Client: The target is small ribosomal subunit protein uS7c from Chara vulgaris.

Target sequence: MSRRKIPIKRSPKPDSIYRSRLVNMMVNRILKNGKKSLASHILYNAMKEIKHKTKKNPSLILRQAVVRATPKITIKARRIGGSNYQVPVEIKPEKGHSLAIRWLLTASRKRTGKNMVFKLANELLDAAKDTGGAIRKKEETHRMAEANRAFAHFRY

Starting minibinder sequence: EDIRDRFSPKTVEVADEFIDDIAELWADDDDDDGLSEEEIREMYEANAELTLMLAAAALAEEEDDE

A model of the two together, with the target as the first chain:
Amino acid sequence: MSRRKIPIKRSPKPDSIYRSRLVNMMVNRILKNGKKSLASHILYNAMKEIKHKTKKNPSLILRQAVVRATPKITIKARRIGGSNYQVPVEIKPEKGHSLAIRWLLTASRKRTGKNMVFKLANELLDAAKDTGGAIRKKEETHRMAEANRAFAHFRY
Amino acid sequence: EDIRDRFSPKTVEVADEFIDDIAELWADDDDDDGLSEEEIREMYEANAELTLMLAAAALAEEEDDE
């Protein structure tokens, strides 16, 4: 009941190693279990693995993965006059980044294997190439948004 | 009895994940008149049949691509 902190639209601080807002956002999302040092360990070692495999800046790979996994359109429920409507809407990139990060982490956890470091690195590399579980999730969302537009036409 | 029983378990999973994702996306949106994530989820669940039909269509497209 008492979520009385003002909802503040503050960007997360850049992280201390890569100076990247997206890195800090990913660490915070992994942190849902309250273990920030473990979350940082997983992400930073995944970024090291990306650099080892590709010889490229892992911050750029992470940015590319997040941008490509970010949905551009989805559905927003609206209540007008006591009726519920589902309306397709375009999403601002910063709004969609948190969802993309959630999808990247969820898809990573679903990969085969026990080592989260490698699973996260591989999902990020795949998303940067426009493949992988997070990209499929984005594509599903886009399909639902488009199909809902057609259904809304026929309902009314 | 439950409309969810009329769809495959995979379709239900996709629909539930979609509702969770979208409810989280809009939970802090000022345009929602301060609706909580639970209230937003309830609005999507009120159209559960439509959401399940959309999930089934999305899965059918994926299977054709594989």
């Amino acid at each position: 009941m008492s979520r009385r902190k003002i909802p503040i639209k503050r960007s997360p601080k850049p992280d201390s190693i890569y100076r990247s807002r997206l890195v800090n956002m990913m660490v915070n999302r992994i942190l849902k279990n309250g273990k920030k040092s473990l979350a940082s360990h997983i992400l930073y070692n995944a970024m090291k693995e990306i650099k080892h495999k590709t010889k490229k800046n892992p911050s750029l790979i992470l940015r590319q993965a997040v941008v490509r996994a970010t949905p551009k359109i989805t559905i927003k429920a609206r209540r007008i006059g006591g009726s519920n409507y589902q309306v397709p809407v375009e999403i601002k990139p910063e709004k969609g980044h948190s969802l993309a990060i959630r999808w990247l982490l969820t898809a990573s956890r679903k990969r085969t294997g026990k080592n989260m470091v490698f699973k996260l690195a591989n999902e990020l590399l795949d998303a940067a190439k426009d493949t992988g579980g997070a990209i499929r999730k984005k594509e599903e969302t886009h399909r639902m948004a488009e199909a809902n537009r057609a259904f809304a036409h026929f309902r009314y | 009895e439950d409309i969810r029983d009329r769809f495959s378990p995979k379709t239900v999973e996709v629909a539930d994940e979609f509702i969770d994702d979208i409810a989280e996306l809009w939970a802090d949106d000022d345009d929602d008149d301060g609706l909580s994530e639970e209230e937003i989820r309830e609005m999507y669940e009120a159209n559960a049949e439509l959401t399940l039909m959309l999930a089934a269509a999305a899965l059918a497209e994926e299977e054709d691509d594989e």

Consultant: All the structures and binding outcomes here are computed predictions, and none is measured.

Client: The first mutant is E17Y. In the binder's first helix, E17 forms salt bridges with the target's K110 and K137. Is this mutant predicted to bind more strongly than the starting design?

Consultant: No, it is predicted to bind more weakly. With tyrosine there, no reliable binding pose emerges, probably because a neutral ring cannot replace a carboxylate held between lysines. The starting design remains the current lead.

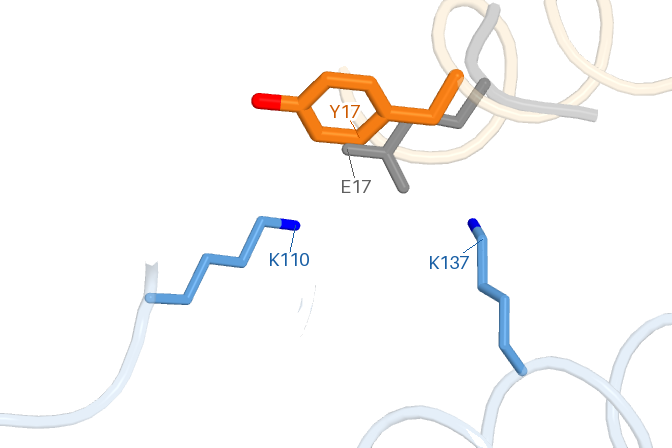
E17Y is overlaid on the starting pose near target K110 and K137, with the old side chain gray, the new one orange and target residues blue. In every panel, a dashed line is a polar contact in that particular model; the text goes by what most predictions agree on, which may be fewer bonds.

Client: E66Q changes the binder's C-terminal residue, which has no steady contact with the target. Would this mutant be expected to bind less well than the current lead?

Consultant: No, comparable binding is expected. Glutamine also finds no lasting partner, although binder N47 now rests against target Q86. The charge on this tail seems to matter little here, and the substitution is not kept.

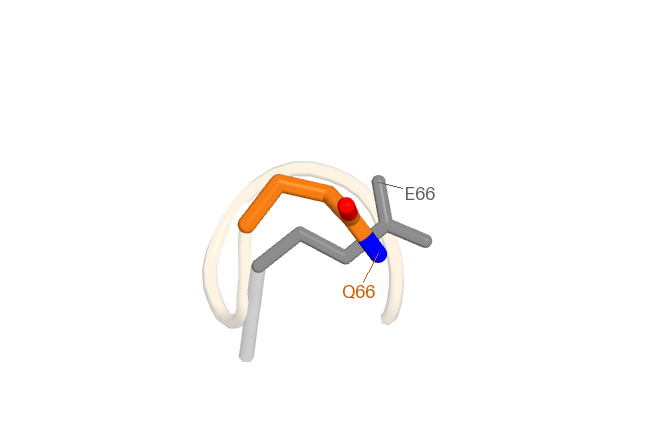
E66Q is shown with the old binder overlaid on the new pose and no target residue near enough to draw.

Client: E17F puts phenylalanine in place of the glutamate that pairs with target K110 and K137. Would that make the binder better?

Consultant: Probably not; predicted binding looks worse. The binder cannot be placed with confidence. Phenylalanine offers the lysines neither a negative charge nor a polar group, which likely explains the loss. E17 stays.

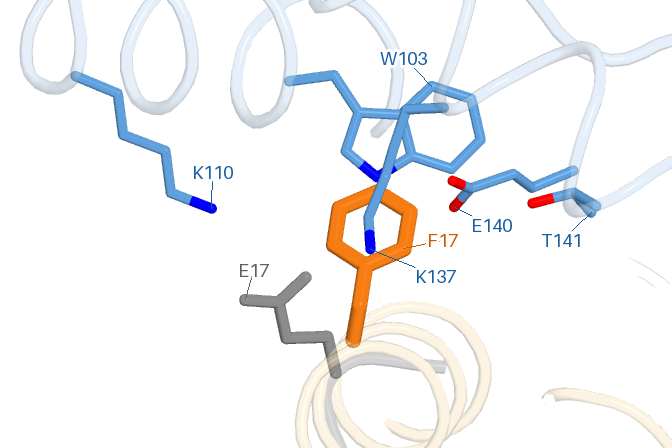
E17F is overlaid on the earlier pose among target W103, K110, K137, E140 and T141.

Client: E17V sets a smaller side chain opposite those same target lysines. In your view, is it a gain or a loss for predicted binding?

Consultant: Seemingly a loss, and again the prediction settles on no clear pose. Since a small hydrophobic residue fares poorly along with the aromatics, missing charge is a likelier cause than excess bulk. The current lead stands.

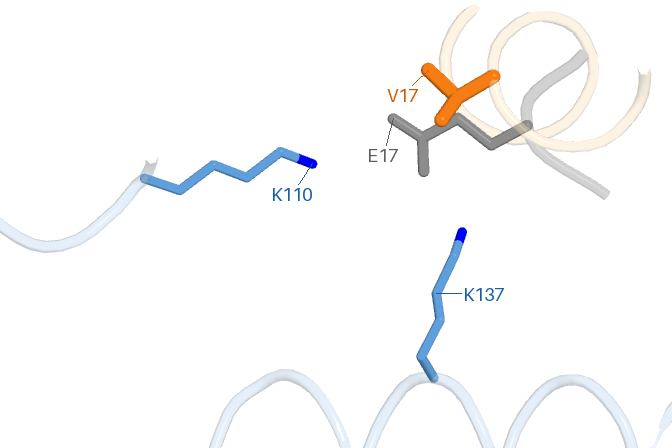
E17V is overlaid on the earlier pose beside target K110 and K137.

Client: L54E is in the binder's third helix, where leucine lies against target M144, A147, N148 and F151. Is this mutant modelled as a stronger binder than the current lead?

Consultant: No, it is predicted to be equivalent. Glutamate retains M144 and A147, perhaps through its methylene groups, but loses N148 and F151. Elsewhere, binder D28 pairs with target K95 and binder N47 meets target Q86, which may compensate. L54 is retained.

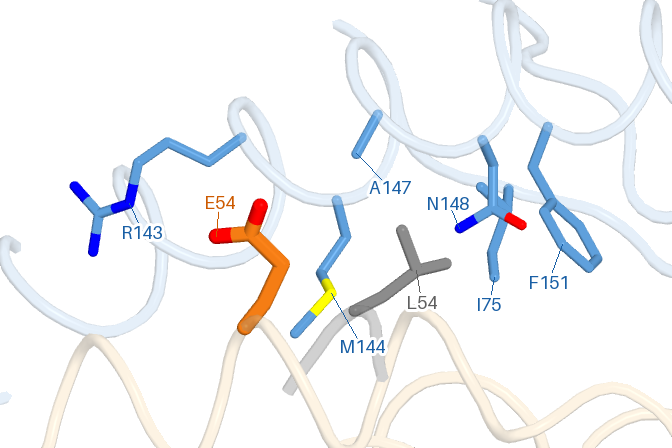
L54E is shown with target I75, R143, M144, A147, N148 and F151.

Client: E24R reverses a charge in the first helix. Binder E24 forms salt bridges with target R29 and R102, and also leans on R102. Would this mutant be expected to bind less well?

Consultant: Yes, the predicted result is weaker binding, with no dependable pose. An arginine facing other arginines presumably turns attraction into repulsion, so E24 stays.

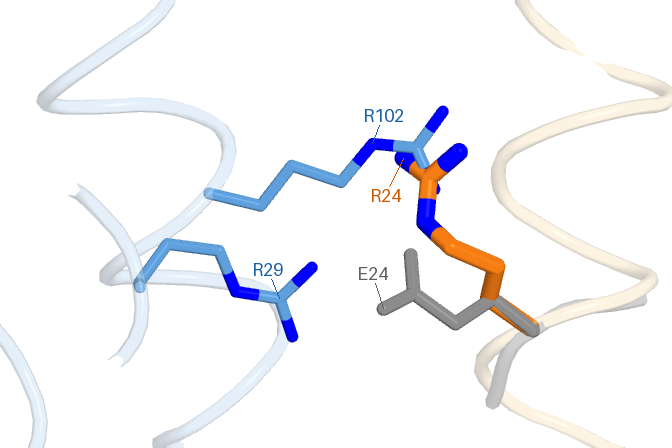
E24R is overlaid on the earlier pose next to target R29 and R102.

Client: Next door, binder L25 nestles against target I91, K95 and L99 and makes a backbone hydrogen bond to K95. Would L25P improve the binder?

Consultant: Probably not; it looks worse in the prediction, and its placement is uncertain. Proline lacks the amide hydrogen a helix relies on, so it may distort the first helix as well as remove leucine's packing. It is not adopted.

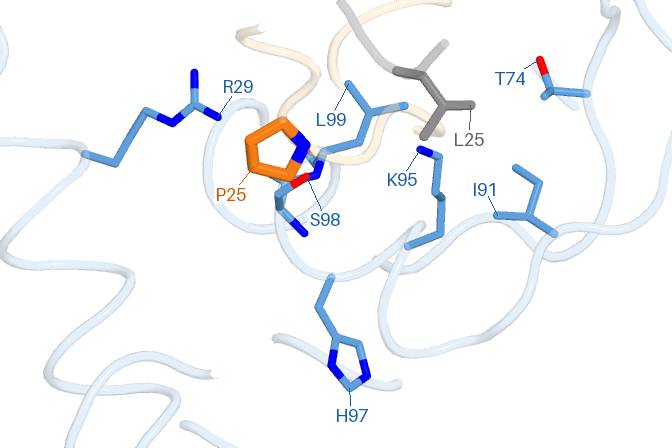
L25P is overlaid on the earlier pose, with nearby target residues including I91, K95 and L99.

Client: Y44H is in the second helix. Binder Y44 hydrogen-bonds to the backbone of target I75 and A77, and lies against those residues, K76 and Q86. Is this a gain or a loss?

Consultant: Seemingly a loss, as no convincing complex is predicted. Histidine is shorter and probably cannot reproduce both tyrosine's packing and its reach to the target strand. The current lead is unchanged.

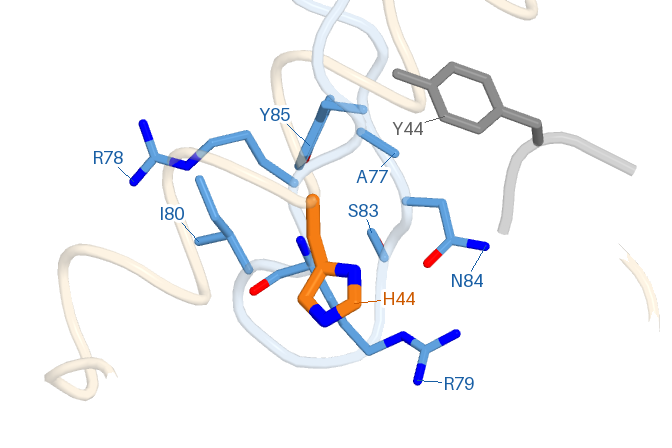
Y44H is overlaid on the earlier pose, with target residues including A77, R78, R79, N84 and Y85.

Client: L50V shortens a third-helix residue that touches target F151. Is this mutant computed to be a stronger binder than the current lead?

Consultant: Yes, it is predicted to be far stronger. Valine only grazes target Q86, F151 and R155. Elsewhere, binder V14 gains contact with target E140, while binder L25 loses target L99. These contacts do not explain so large a gain. The L50V mutant becomes the current lead.

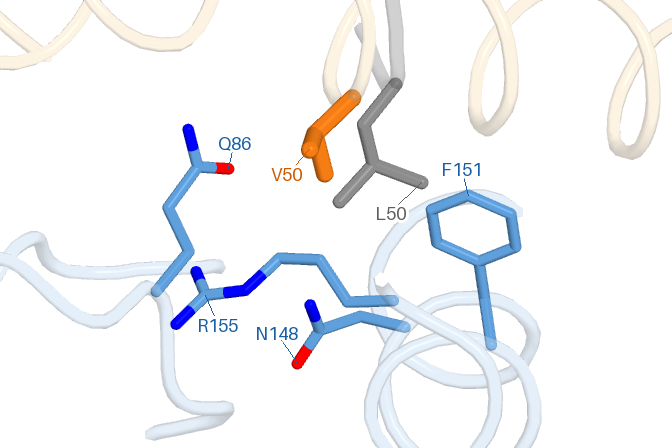
L50V is shown with target Q86, N148, F151 and R155.

Client: E61A lies farther along the third helix. In the current lead, E61 only brushes target R143. Is the mutant expected to bind the target less well?

Consultant: No; it is expected to bind better. Alanine's contact with R143 is just as faint, but binder I22 now meets target T74, and binder M43 meets target R79. Binder D29 gains a salt bridge to target K95, while binder D31 loses one to target K76. Alanine may steady the helix at little cost, since the glutamate seems to contribute little. E61A is carried forward.

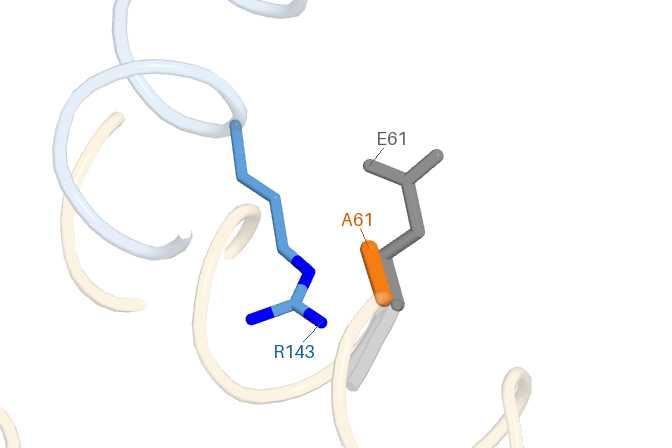
E61A is shown beside target R143.

Client: Y44H comes up again, now in this lead, where Y44 bonds to the backbone of target I75 and A77 and rests on A77 and Q86. Would it make the binder better here?

Consultant: Probably not; computed binding looks worse. Histidine keeps that packing and the A77 bond, and adds a hydrogen bond to Q86, but the I75 bond disappears. Binder L25 gains target I91, while binder I22 and D29 lose target T74 and K95, respectively. Tyrosine's longer reach along the strand appears to matter, and Y44 stays.

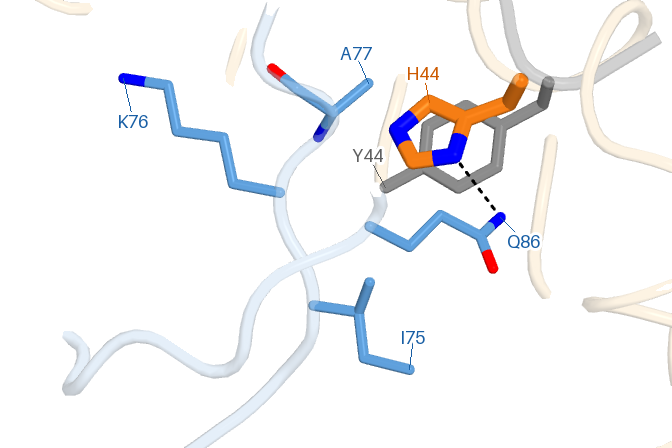
Y44H is shown with target I75, K76, A77 and Q86.

Client: N47V is in the loop between the second and third helices, where binder N47 hydrogen-bonds to the backbone of target N84. Do you see a gain or a loss?

Consultant: A large predicted loss, with no trustworthy pose. Valine's side chain cannot form that hydrogen bond, and its branching may also suit the turn poorly. N47 is kept.

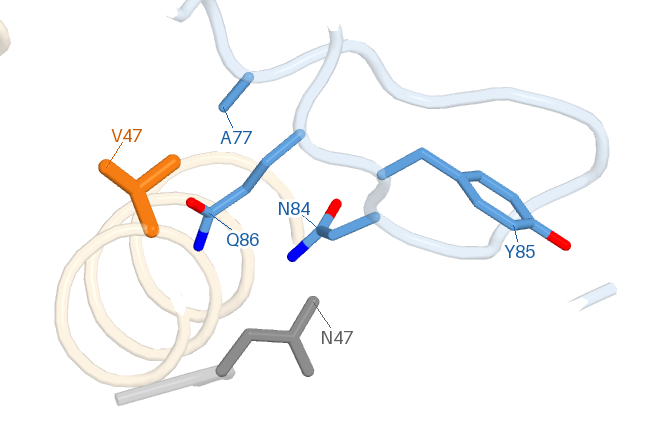
N47V is overlaid on the earlier pose near target A77, N84, Y85 and Q86.

Client: V14D changes a first-helix valine that sits against target E140. Is this mutant modelled as a stronger binder than the current lead?

Consultant: No, it is predicted to be far weaker, and how it would dock is unclear. Aspartate would bring a negative charge close to E140, so repulsion and lost nonpolar packing are plausible causes. V14 stays.

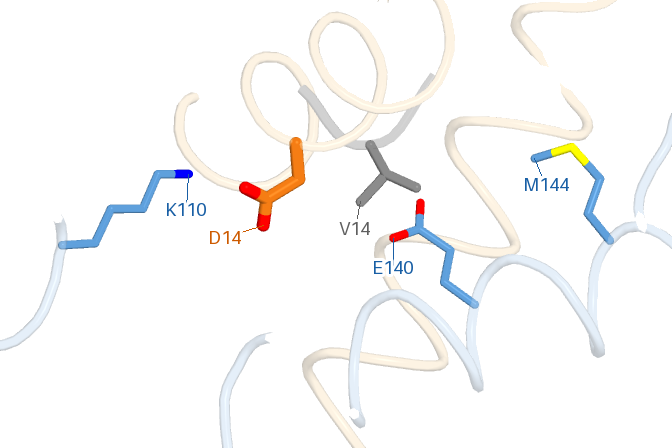
V14D is shown with target K110, E140 and M144.

Client: In Y44Q/E62D, the binder's tyrosine starts out holding target I75, A77 and Q86. Its E62, in the third helix, touches and forms a salt bridge with target R143, but lies near the like-charged E140. Would poorer binding be expected?

Consultant: Yes, poorer binding is expected. Q44 hardly reaches target A77 and Q86, and D62 only skims R143. Binder A58 also loses target R143 and M144, though binder N47 gains Q86. Both replacements may be too short, but their effects cannot be separated. Neither is kept.

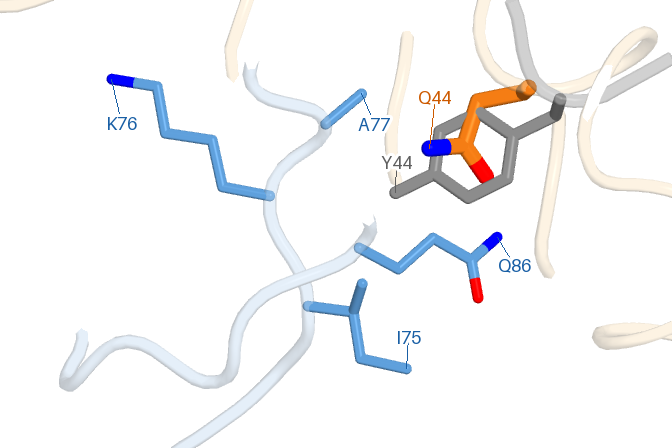
Y44Q is shown with target I75, K76, A77 and Q86.

Client: I22M/L25V/E62L spans the first and third helices. Binder I22 touches target T74, binder L25 has packing and a backbone hydrogen bond with target K95, and binder E62 pairs with target R143 near E140. Would this make the binder better?

Consultant: Probably, yes; predicted binding improves. M22 contacts target T74 and L99, V25 contacts K95 and L99, and L62 lies across E139, E140 and R143. Binder E13 gains a salt bridge to target K110, and binder D21 meets target R102. Against that, binder W26 loses target T74 and its bond to the I75 backbone, and binder D29 loses target K95. Covering L99 and removing an acid beside E140 could both help, but no substitution can be credited alone. All three enter the current lead.

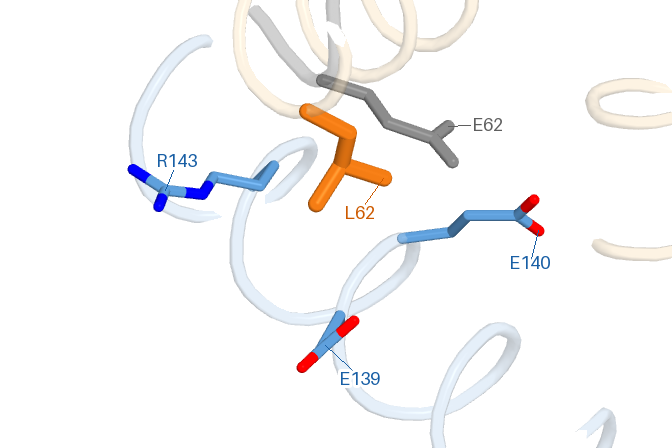
E62L is shown with target E139, E140 and R143.

Client: W26R/Y44F changes two binder aromatics. W26, in the first helix, lies against target K76, V89 and K95. Y44 touches target K76, A77 and Q86 and bonds to the I75 and A77 backbone. Is the pair a gain or a loss?

Consultant: Seemingly a loss in modelled binding. R26 makes only glancing contact with target A77, and F44 keeps A77 and Q86 without the hydrogen bonds. Salt bridges shift too: binder D28 replaces E24 at target R29, binder D31 gains target K95, and binder D29 loses target K76. Arginine among lysines and the missing hydroxyl are both plausible causes. Neither substitution is adopted.

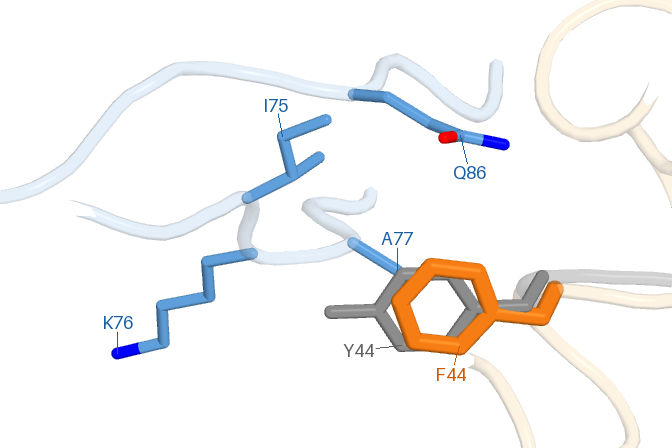
Y44F is shown with target I75, K76, A77 and Q86.

Client: T51I/D65E alters the third helix, where binder T51 hydrogen-bonds to target Q86 and binder D65 forms a salt bridge with target R143. Is this mutant computed to be a stronger binder than the current lead?

Consultant: Yes, it is predicted to be stronger. I51 trades the hydrogen bond for packing against Q86, and E65 preserves the salt bridge. Binder Y44 adds packing with target I75, while binder D21 and A61 lose theirs with target R102 and R143, respectively. A larger nonpolar surface at 51 and glutamate's better fit to a helix may contribute, in unknown shares. Both are carried forward.

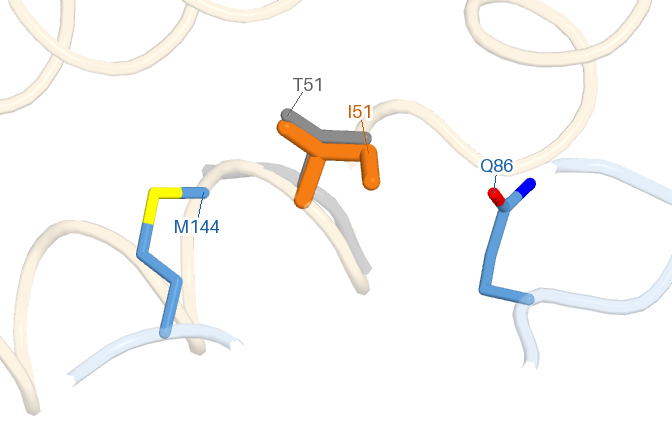
T51I is shown with target Q86 and M144.

Client: In T11S/V14I/L35E, binder V14 touches target E140, while T11 in the first helix and L35 in a loop have no lasting target contacts. Would this mutant be expected to bind less well than the current lead?

Consultant: No, similar binding is predicted. I14 still touches E140, S11 and E35 remain without steady partners, and binder D21 regains its packing with target R102. Keeping position 14 nonpolar probably preserves its role. The current lead stays as it is.

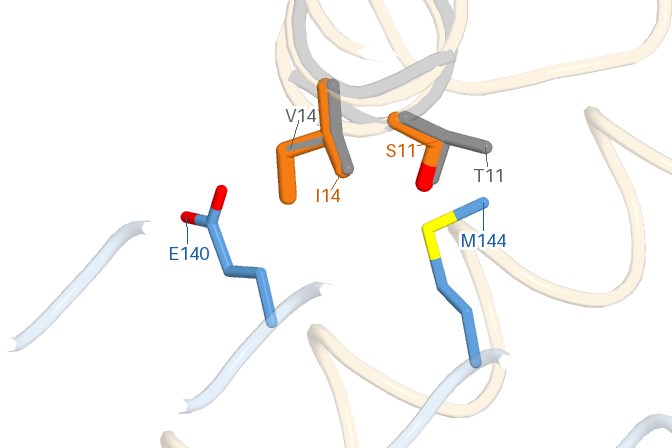
V14I and T11S are shown with target E140 and M144.

Client: V50L restores the original leucine in the third helix, where valine now has no steady target contact. Would it make the binder better?

Consultant: Probably not; predicted binding looks unchanged. Leucine touches target Q86 and F151, and binder N47 switches its hydrogen bond from the target's N84 backbone to Q86. Valine's large earlier advantage therefore seems to depend on the surrounding sequence. V50 is retained.

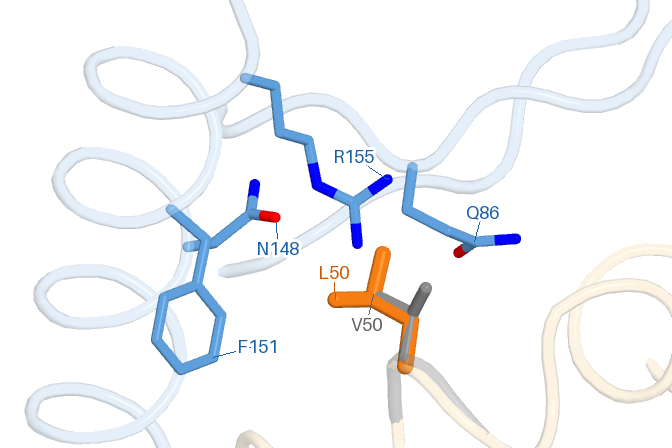
V50L is shown with target Q86, N148, F151 and R155.

Client: Which design is best overall?

Consultant: The one carrying I22M/L25V/L50V/T51I/E61A/E62L/D65E. It is predicted to bind far better than the starting design, and its interface is modelled with confidence.

Final sequence: EDIRDRFSPKTVEVADEFIDDMAEVWADDDDDDGLSEEEIREMYEANAEVILMLAAAALAALEDEE

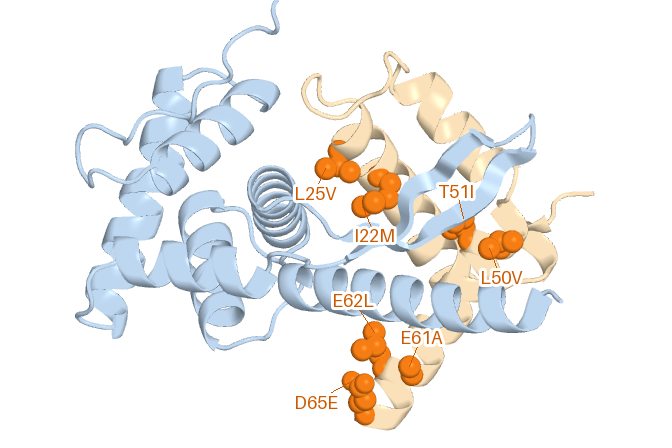
The final complex is shown with the target pale blue, the binder pale orange and the side chains that differ from the start as orange spheres.

Client: What does this target want from a binder?

Consultant: The predictions favor acids facing its basic residues: binder E17 toward target K110 and K137, and binder E24 toward target R29 and R102. Along the target's strands, they favor side chains that hydrogen-bond to its backbone, with binder Y44 reaching I75 and A77 and binder N47 reaching N84. Binder F18, D21, W26 and M43 also sit in the interface, though no mutant isolates their contributions.

Around these anchors, the predictions favor nonpolar packing, even against polar side chains. That means valine or isoleucine at binder position 14 against target E140 and, on evidence from combined substitutions only, binder M22 and V25 over target L99, binder I51 on target Q86, and binder L62 across target E139, E140 and R143. Binder E65 supplies an acid for R143, and alanine is preferred to glutamate at 61. Position 54 tolerates glutamate, and 50 takes valine or leucine in the final design.

On the binder, the predictions argue against hydrophobic residues at 17, a positive charge at 24, an acid at 14, proline at 25, and replacements at 44 or 47 that give up hydrogen bonds to the target's backbone.